# Reshaping a nanobody against a tetratricopeptide repeat protein

An arginine stood on one of the target's helices, with a tryptophan, an alanine and another arginine from the binder gathered around it. That target was a tetratricopeptide repeat-containing protein from Selenomonas ruminantium, and the binder was a nanobody of 121 residues.

Here is the target: MNDSKEVAAYFNRGVCYMQMKSYTNALNDFNVAITINPKFANGYLYYMRGNTYGILGDFDKAIVDHKKALEINPNFEEARRSLQADYENMKMRG

And here is the starting nanobody: QVQLVESGGGLVQAGGSLRLSCAASGFTLSIHDVAWYRQAPGKEREWVAAIGFVGGSTRYADSVKGRFTISRDNAKNTVYLQMNSLKPEDTAVYYCNVKRVNSDGPLEDYWGQGTQVTVSA

Here is the predicted structure of the unmutated complex.
Amino acid sequence: MNDSKEVAAYFNRGVCYMQMKSYTNALNDFNVAITINPKFANGYLYYMRGNTYGILGDFDKAIVDHKKALEINPNFEEARRSLQADYENMKMRG
Amino acid sequence: QVQLVESGGGLVQAGGSLRLSCAASGFTLSIHDVAWYRQAPGKEREWVAAIGFVGGSTRYADSVKGRFTISRDNAKNTVYLQMNSLKPEDTAVYYCNVKRVNSDGPLEDYWGQGTQVTVSA
Repeated sequence: MNDSKEVAAYFNRGVCYMQMKSYTNALNDFNVAITINPKFANGYLYYMRGNTYGILGDFDKAIVDHKKALEINPNFEEARRSLQADYENMKMRG
Repeated sequence: QVQLVESGGGLVQAGGSLRLSCAASGFTLSIHDVAWYRQAPGKEREWVAAIGFVGGSTRYADSVKGRFTISRDNAKNTVYLQMNSLKPEDTAVYYCNVKRVNSDGPLEDYWGQGTQVTVSA
């Protein structure tokens, strides 16, 4: 098992990249964080990567990640609302 | 240093309007889902509205649909709740809410102190 401080460091840098609108770098950091601990922060890690995919217009991957967040934390209402938005955005694409 | 501050509450007659603000400091709202909740005396806190991170999608409780509008101003790091056609049953303390990960990893809910809305008949 990897150190919880290590996964938090990658996650937090990913969030900083999101704030800078550096979405590819954010994805890279979230990917490393998921590799270390996919259940980090009770689904919030997948929620944030899903949000990043959604900003990039990759709604298929956003849906997968938001569903993963809900599998880890069924009471994660923000992820549920984001999943609903992903489906709506995918419909509007067509 | 992480803080949410609600403002804009007050006393208003039924049929009136108010705009609530939720301003964040110490972190950026633009990458978070933001929700408004309210709590009337003797009742449990209930969800009112939310604005999504992705695509800016908005969701509303049935009791406020068509009357309330949630919006985001990323330049001001602020989320708004425009409340029109107010009813006495909208009387409550209104709170904004964000989930964030602390530096050590736990996911936590952040709440403001709340702003009172009172709608007189």

No experiment stood behind these structures or outcomes; all were computed predictions. Numbering runs sequentially along each chain, without an antibody scheme.

Our arginine was target Arg81, and its binder partners were Trp47, Ala50 and Arg59. Nearby, binder Asp33 hydrogen-bonded to target Tyr47 and Ser82, while binder Arg59 and Lys99 formed salt bridges with target Glu88 and Glu78, respectively. Binder Ile31 and Phe53 covered target Met18, and the nanobody's CDR3 loop rested against target Tyr44.

## Round 1: D33E+S103Y

What D33E+S103Y produced was far weaker predicted binding, so the starting design stayed. The variant could not be placed reliably on the target. Glutamate kept the charge of binder Asp33 but added a carbon, perhaps overshooting target Tyr47 and Ser82. Binder Ser103 had only grazed target Ala8 and Asn12, though a bulky ring there could also have interfered.

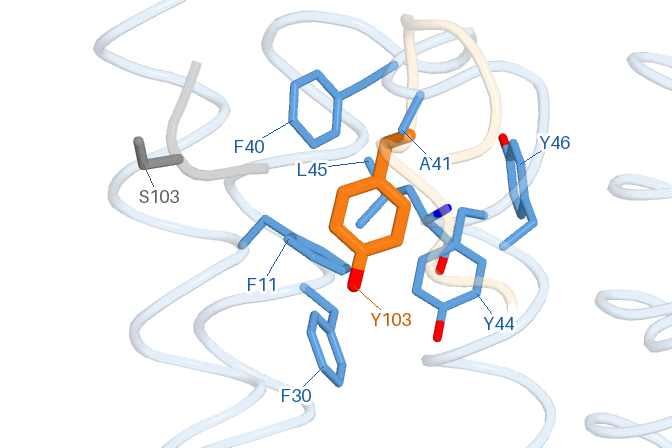
S103Y is overlaid on the earlier pose near target Phe11, Phe40 and Tyr44, with the old side chain gray, the new one orange and target residues blue. In every panel, a dashed line is a polar contact in that particular model; some don't hold up in repeat predictions, and the text doesn't count them.

## Round 2: R100Y+P106T

Once the binder acquired R100Y+P106T, the complex was predicted to be more stable, and this became the best design so far. Binder Arg100 had brushed target Tyr44, but neither new CDR3 residue made a lasting contact, and binder Leu107 lost its packing against target Ala41. The contacts did not explain the gain.

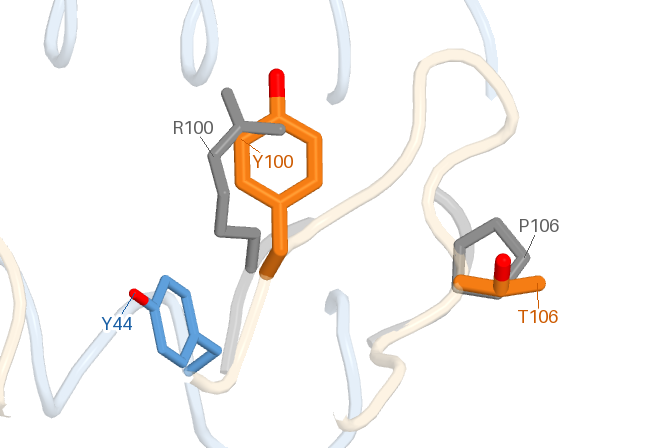
R100Y+P106T is shown with target Tyr44.

## Round 3: R59K+D109Y

The R59K+D109Y variant was a far weaker predicted binder than the best design so far, and was dropped. No dependable pose emerged. Binder Arg59 had lain against target Arg81 and Gln84 while pairing with Glu88, a span that the shorter lysine may not have managed. Replacing binder Asp109 removed a like charge near target Glu78, attractive in principle, but also added bulk.

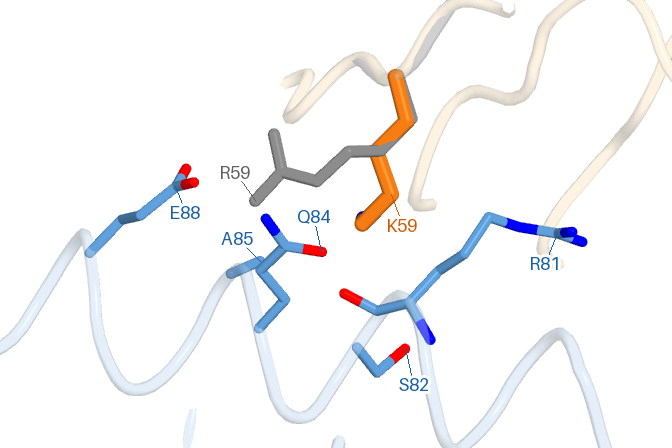
R59K is overlaid on the earlier pose beside target Arg81, Gln84 and Glu88.

## Round 4: G52S+Y100R+N102R

Consider G52S+Y100R+N102R, which improved modelled binding and was carried forward. It restored the binder's original Arg100 while keeping Thr106. None of the three positions touched the target consistently, before or after. Serine may have stiffened CDR2, or the added positive charge may have helped, but the contacts offered no explanation.

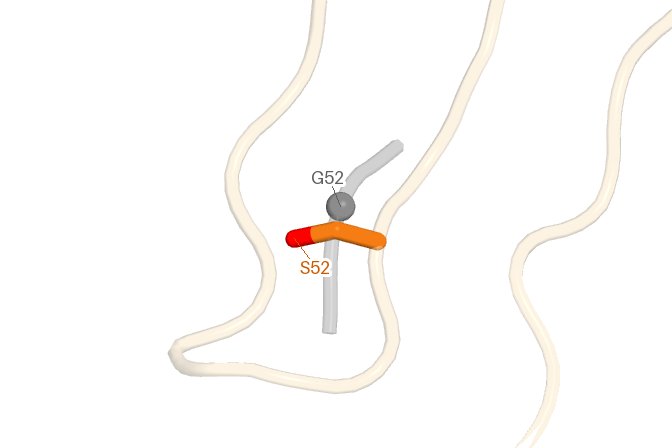
G52S is shown with no target residue close enough to draw.

## Round 5: D33M+A50W

What D33M+A50W gave was much weaker computed binding, and neither mutation was kept. Methionine could not reproduce the hydrogen bond from binder Asp33 to target Tyr47, and tryptophan put a double ring where little Ala50 of the binder had met target Arg81. Lost polarity and crowding were both plausible causes, with no trustworthy pose to separate them.

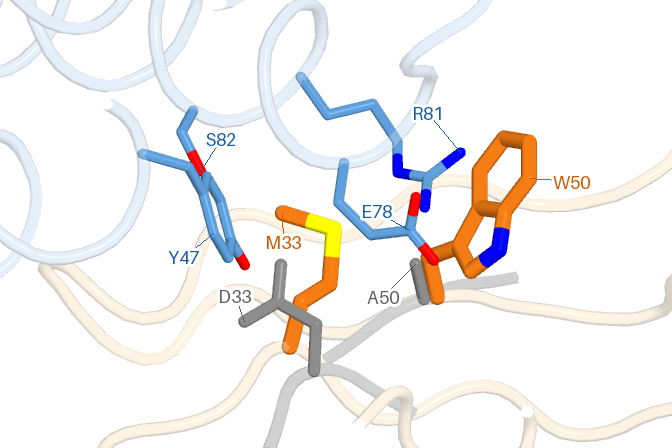
D33M+A50W is shown with target Tyr47, Glu78, Arg81 and Ser82.

## Round 6: I31W+L107M

With I31W+L107M, the complex was expected to be far less stable, so the pair was discarded. Binder Ile31 had packed against target Met18 and Gln19; tryptophan kept Gln19 but traded Met18 for Val15 and Cys16. At binder position 107, methionine kept target Tyr44 and exchanged Asn42 for Ala41. The whole nanobody shifted, perhaps to accommodate the tryptophan, and its Ala50 came off target Arg81.

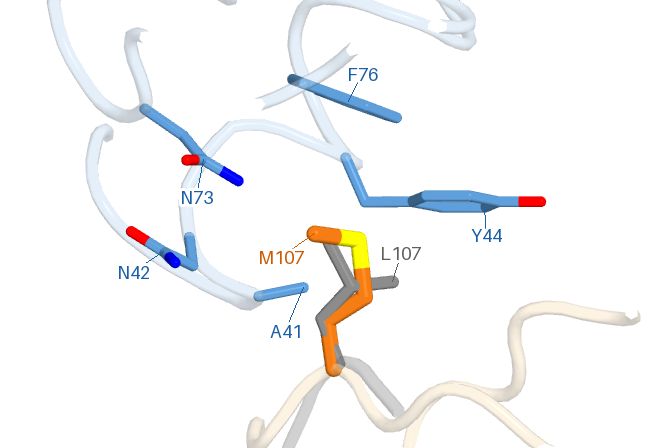
L107M is shown with target Ala41, Asn42 and Tyr44.

## Round 7: A50S+F53L

The A50S+F53L variant was predicted to bind much more weakly than the best design so far, and was set aside. Binder Phe53 had spanned target Met18, Asn51 and Ile55, whereas leucine met target Met48 in a shifted pose. Binder Ser50 only skimmed target Arg81. Losing the broad aromatic face may have unseated CDR2, although the more polar residue at 50 could have contributed.

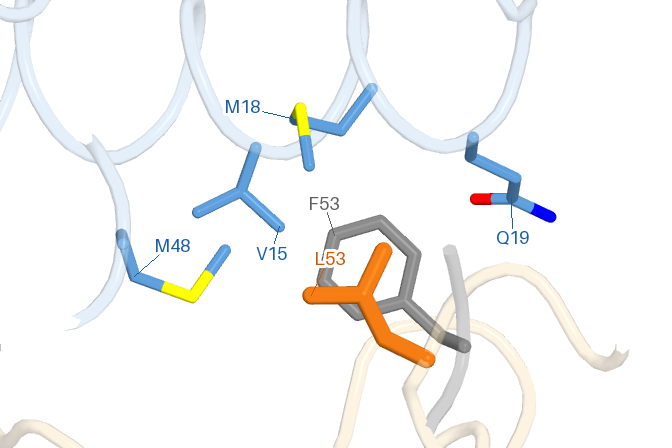
F53L is shown near target Met18 and Met48, with the old binder laid onto the new pose.

## Round 8: I31L+F53Y+N97Y

Now take I31L+F53Y+N97Y, which worsened predicted binding and was not retained. Binder Leu31 held target Gln19 but lost Met18. Binder Tyr53 kept target Met18, leaving Asn51 and Ile55 for Val15 and Met48, while binder position 97 still only brushed target Glu78. The pose moved again, suggesting that even conservative changes could disturb the fit around this patch.

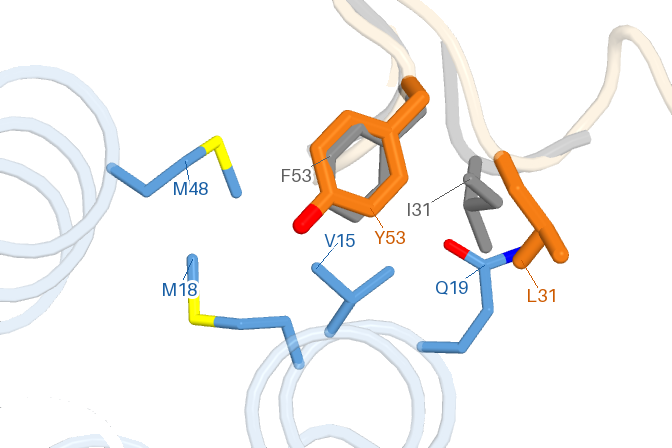
I31L+F53Y is shown near target Val15, Met18, Gln19 and Met48, with the old binder laid onto the new pose.

## Round 9: I31V+V54Y

What I31V+V54Y produced was tighter predicted binding, making this the best design so far. Binder Val31 preserved the packing against target Met18 and Gln19. Binder Val54 had touched target Asn51 and Ile55; tyrosine kept both and reached the target's Gly54, His66, Ser82, Ala85 and Asp86, hydrogen-bonding to Asp86 and Asn89.

Elsewhere, binder Asp33 gained a salt bridge with target Arg81, and binder Phe53 let go of target Asn51. A ring with a polar tip seemed well suited to this mixed surface, though the two mutations were never tested separately.

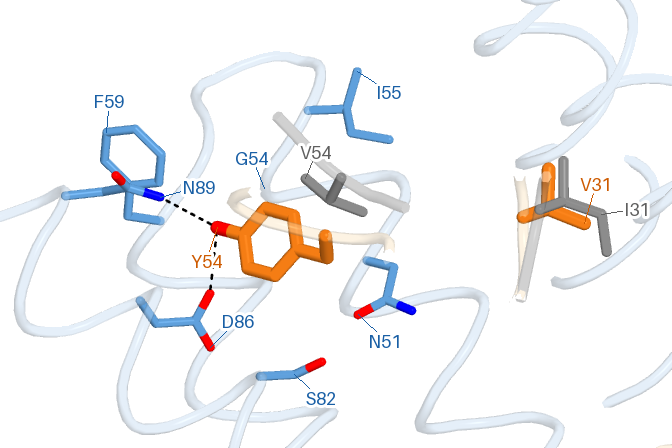
I31V+V54Y is shown with target Asn51, Ile55, Asp86 and Asn89.

## Round 10: F53K+V101Y+L107H

When the binder took on F53K+V101Y+L107H, the modelled complex became far less stable, and the mutations were dropped. All three replaced hydrophobic binder residues: Phe53 on target Met18 and Ile55, Val101 among target Phe11, Phe40, Ala41 and Tyr44, and Leu107 on target Asn42 and Tyr44. Added charge, bulk or polarity could each have hurt, but there was no reliable pose to inspect.

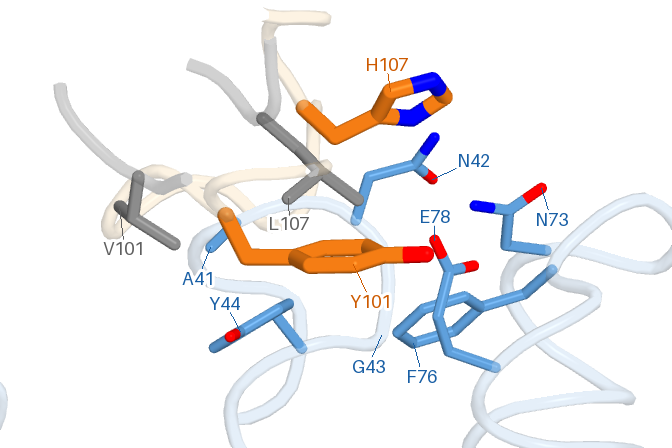
V101Y+L107H is overlaid on the earlier pose near target Ala41, Asn42 and Tyr44.

## Round 11: V31S+S52R

The V31S+S52R variant was computed to be a much weaker binder than the best design so far, and went no further. Binder Ser52 had grazed target Arg81; arginine instead hydrogen-bonded to target Asn51 and Ser82. But binder Ser31 gave up target Met18, the pose shifted, and binder Asp33 lost its salt bridge to target Arg81. The new bonds apparently did not repay those losses.

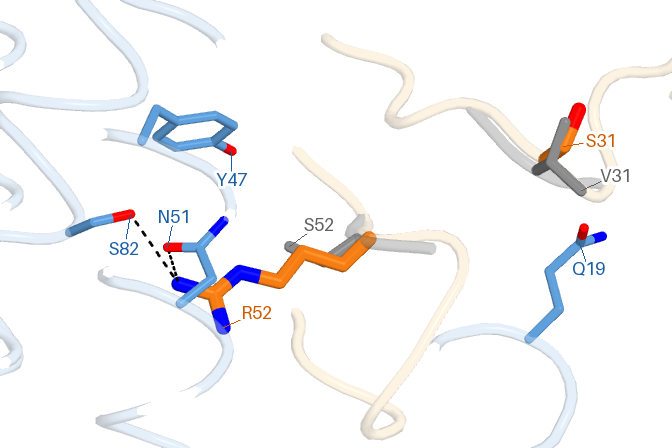
V31S+S52R is shown near target Gln19, Tyr47, Asn51 and Ser82, with the old binder laid onto the new pose.

## Round 12: T28S+S52T

Consider T28S+S52T, which left predicted binding about the same and was not adopted. Binder position 28 only brushed target Gln19 with either side chain. At binder position 52, threonine turned a glancing touch on target Arg81 into packing, without evident benefit. Both positions seemed to tolerate these small changes.

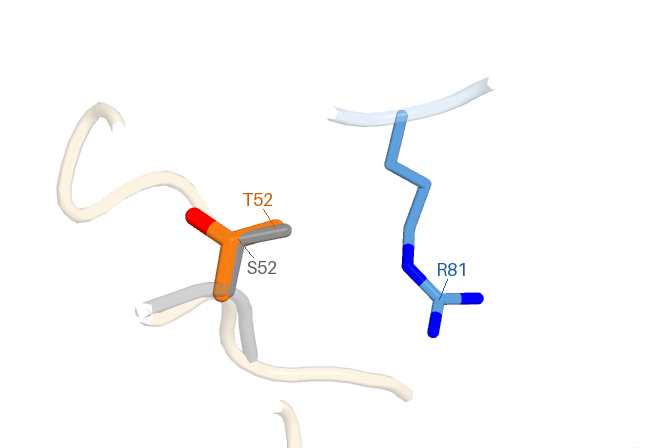
S52T is shown beside target Arg81.

## Round 13: D33T+R59M+L107I

What D33T+R59M+L107I brought was far weaker modelled binding, and it was discarded. Binder Thr33 still lay against target Glu78, but without the bonds to target Tyr47 and Arg81. Binder Met59 still met target Arg81, but without the bonds to Gln84 and Glu88. Binder Ile107 kept target Tyr44 and swapped Asn42 for Ala41. Packing alone probably could not replace that polar network.

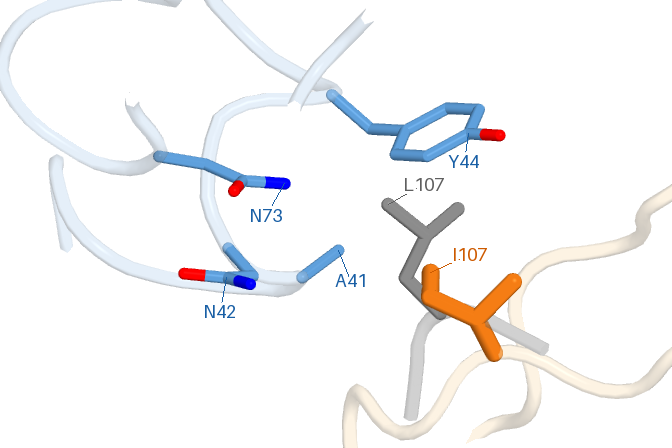
L107I is shown with target Ala41, Asn42, Tyr44 and Asn73.

## Round 14: D33H+S52N

With D33H+S52N in place, the complex was predicted to be much less stable, so neither mutation stayed. Binder Asn52 gained a hydrogen bond to target Ser82. However, binder His33 kept only the packing against target Glu78, and binder Ala50 lost target Arg81. Histidine lacked the negative charge that had presumably made aspartate a good partner for that arginine.

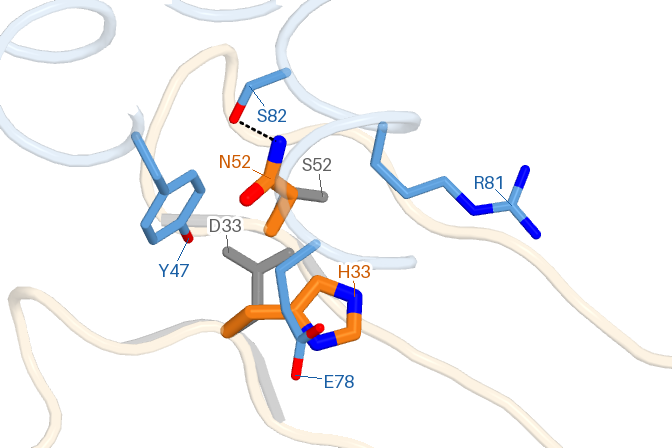
D33H+S52N is shown with target Tyr47, Glu78, Arg81 and Ser82.

## Round 15: D33A+L107F

The D33A+L107F variant was a far weaker predicted binder than the best design so far, and was left behind. Binder Ala33 lacked the bonds to target Tyr47 and Arg81, while binder Phe107 kept target Tyr44 and traded Asn42 for Ala41. Notice that binder Arg59, though unchanged, lost its bonds to target Gln84 and Glu88. The polar contacts may therefore have depended on one another.

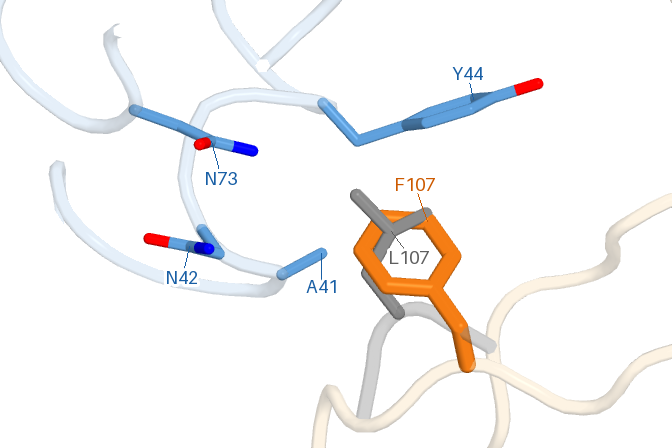
L107F is shown with target Ala41, Asn42, Tyr44 and Asn73.

## Round 16: Y54F+L107K

Next take Y54F+L107K, which sharply worsened computed binding and was dropped. The nanobody found no convincing pose. Phenylalanine lacked the hydroxyl of binder Tyr54, which had hydrogen-bonded to target Asp86 and Asn89. That was a tempting explanation, but lysine also put a charge where binder Leu107 had rested on target Asn42 and Tyr44.

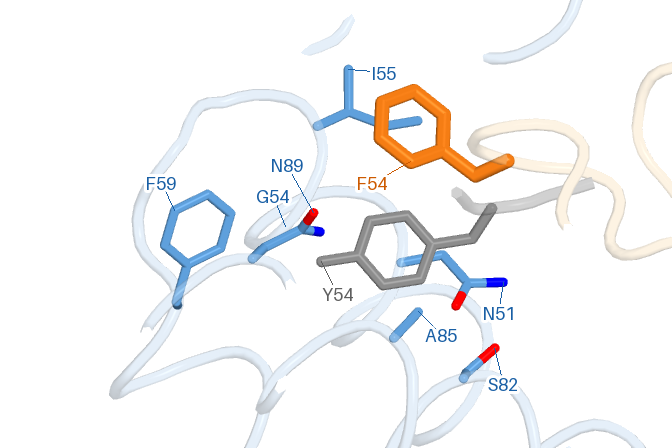
Y54F is overlaid on the earlier pose near target Asn51, Ile55 and Asn89.

## Round 17: A50V+L107I

What A50V+L107I produced was essentially unaltered predicted binding, so the best design so far stood. Binder Val50 still met target Arg81, and binder Ile107 lay against target Ala41 and Tyr44. Binder Asp33 lost its hydrogen bond to target Tyr47, and binder Arg59 its salt bridge to target Glu88; the contacts did not explain why this cost so little. The tolerance of Ile107 here pointed toward the other mutations as the trouble in round 13.

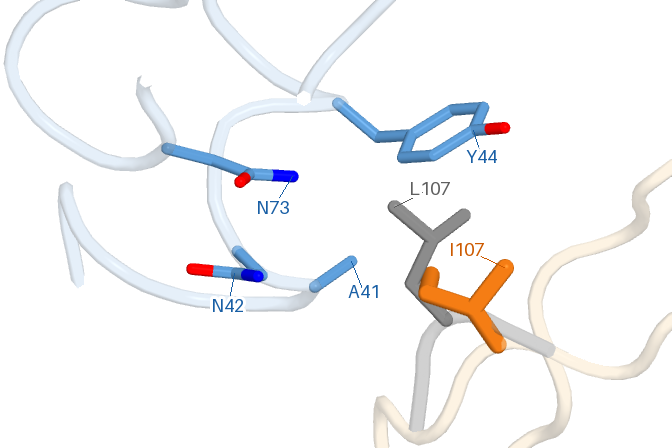
L107I is shown beside target Ala41, Asn42, Tyr44 and Asn73.

## Taken together: I31V+G52S+V54Y+N102R+P106T

The overall best was the design from round 9. It carried I31V+G52S+V54Y+N102R+P106T and was predicted to bind far better than the start, with a confidently modelled interface.

Here is its sequence: QVQLVESGGGLVQAGGSLRLSCAASGFTLSVHDVAWYRQAPGKEREWVAAISFYGGSTRYADSVKGRFTISRDNAKNTVYLQMNSLKPEDTAVYYCNVKRVRSDGTLEDYWGQGTQVTVSA

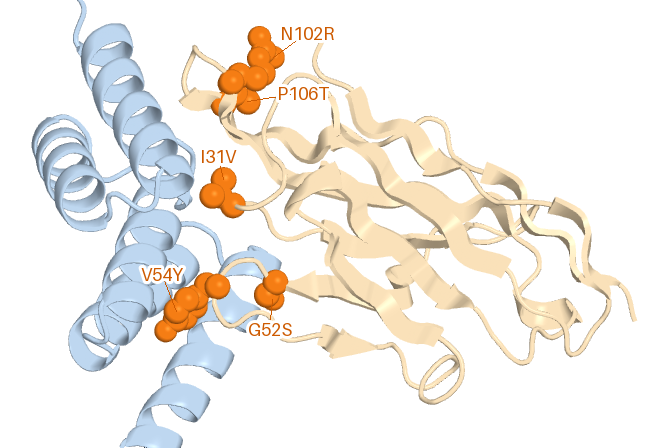
The whole final complex is shown with the target pale blue, the binder pale orange and the side chains that differ from the start as orange spheres.

So what did this target want? Around its Arg81, the predictions favored complementary charges: binder Asp33 facing that arginine, with binder Arg59 and Lys99 facing target Glu88 and Glu78. Every variant replacing Asp33 or Arg59 fared far worse, although each carried other mutations, and Lys99 was never varied. At binder position 54, they favored tyrosine, offering both broad packing and hydrogen bonds to target Asp86 and Asn89.

Elsewhere, they favored hydrophobic binder residues of fitting size: valine or isoleucine at 31 and phenylalanine at 53 against target Met18, and valine at 101 with leucine or isoleucine at 107 against target Tyr44. Small residues suited the binder positions beside target Arg81, with alanine or valine at 50 and serine or threonine at 52. The things to avoid, as far as these combined mutations could show, were bulk at those small positions, charge on the hydrophobic contacts, and new hydrogen bonds bought at the expense of the existing fit.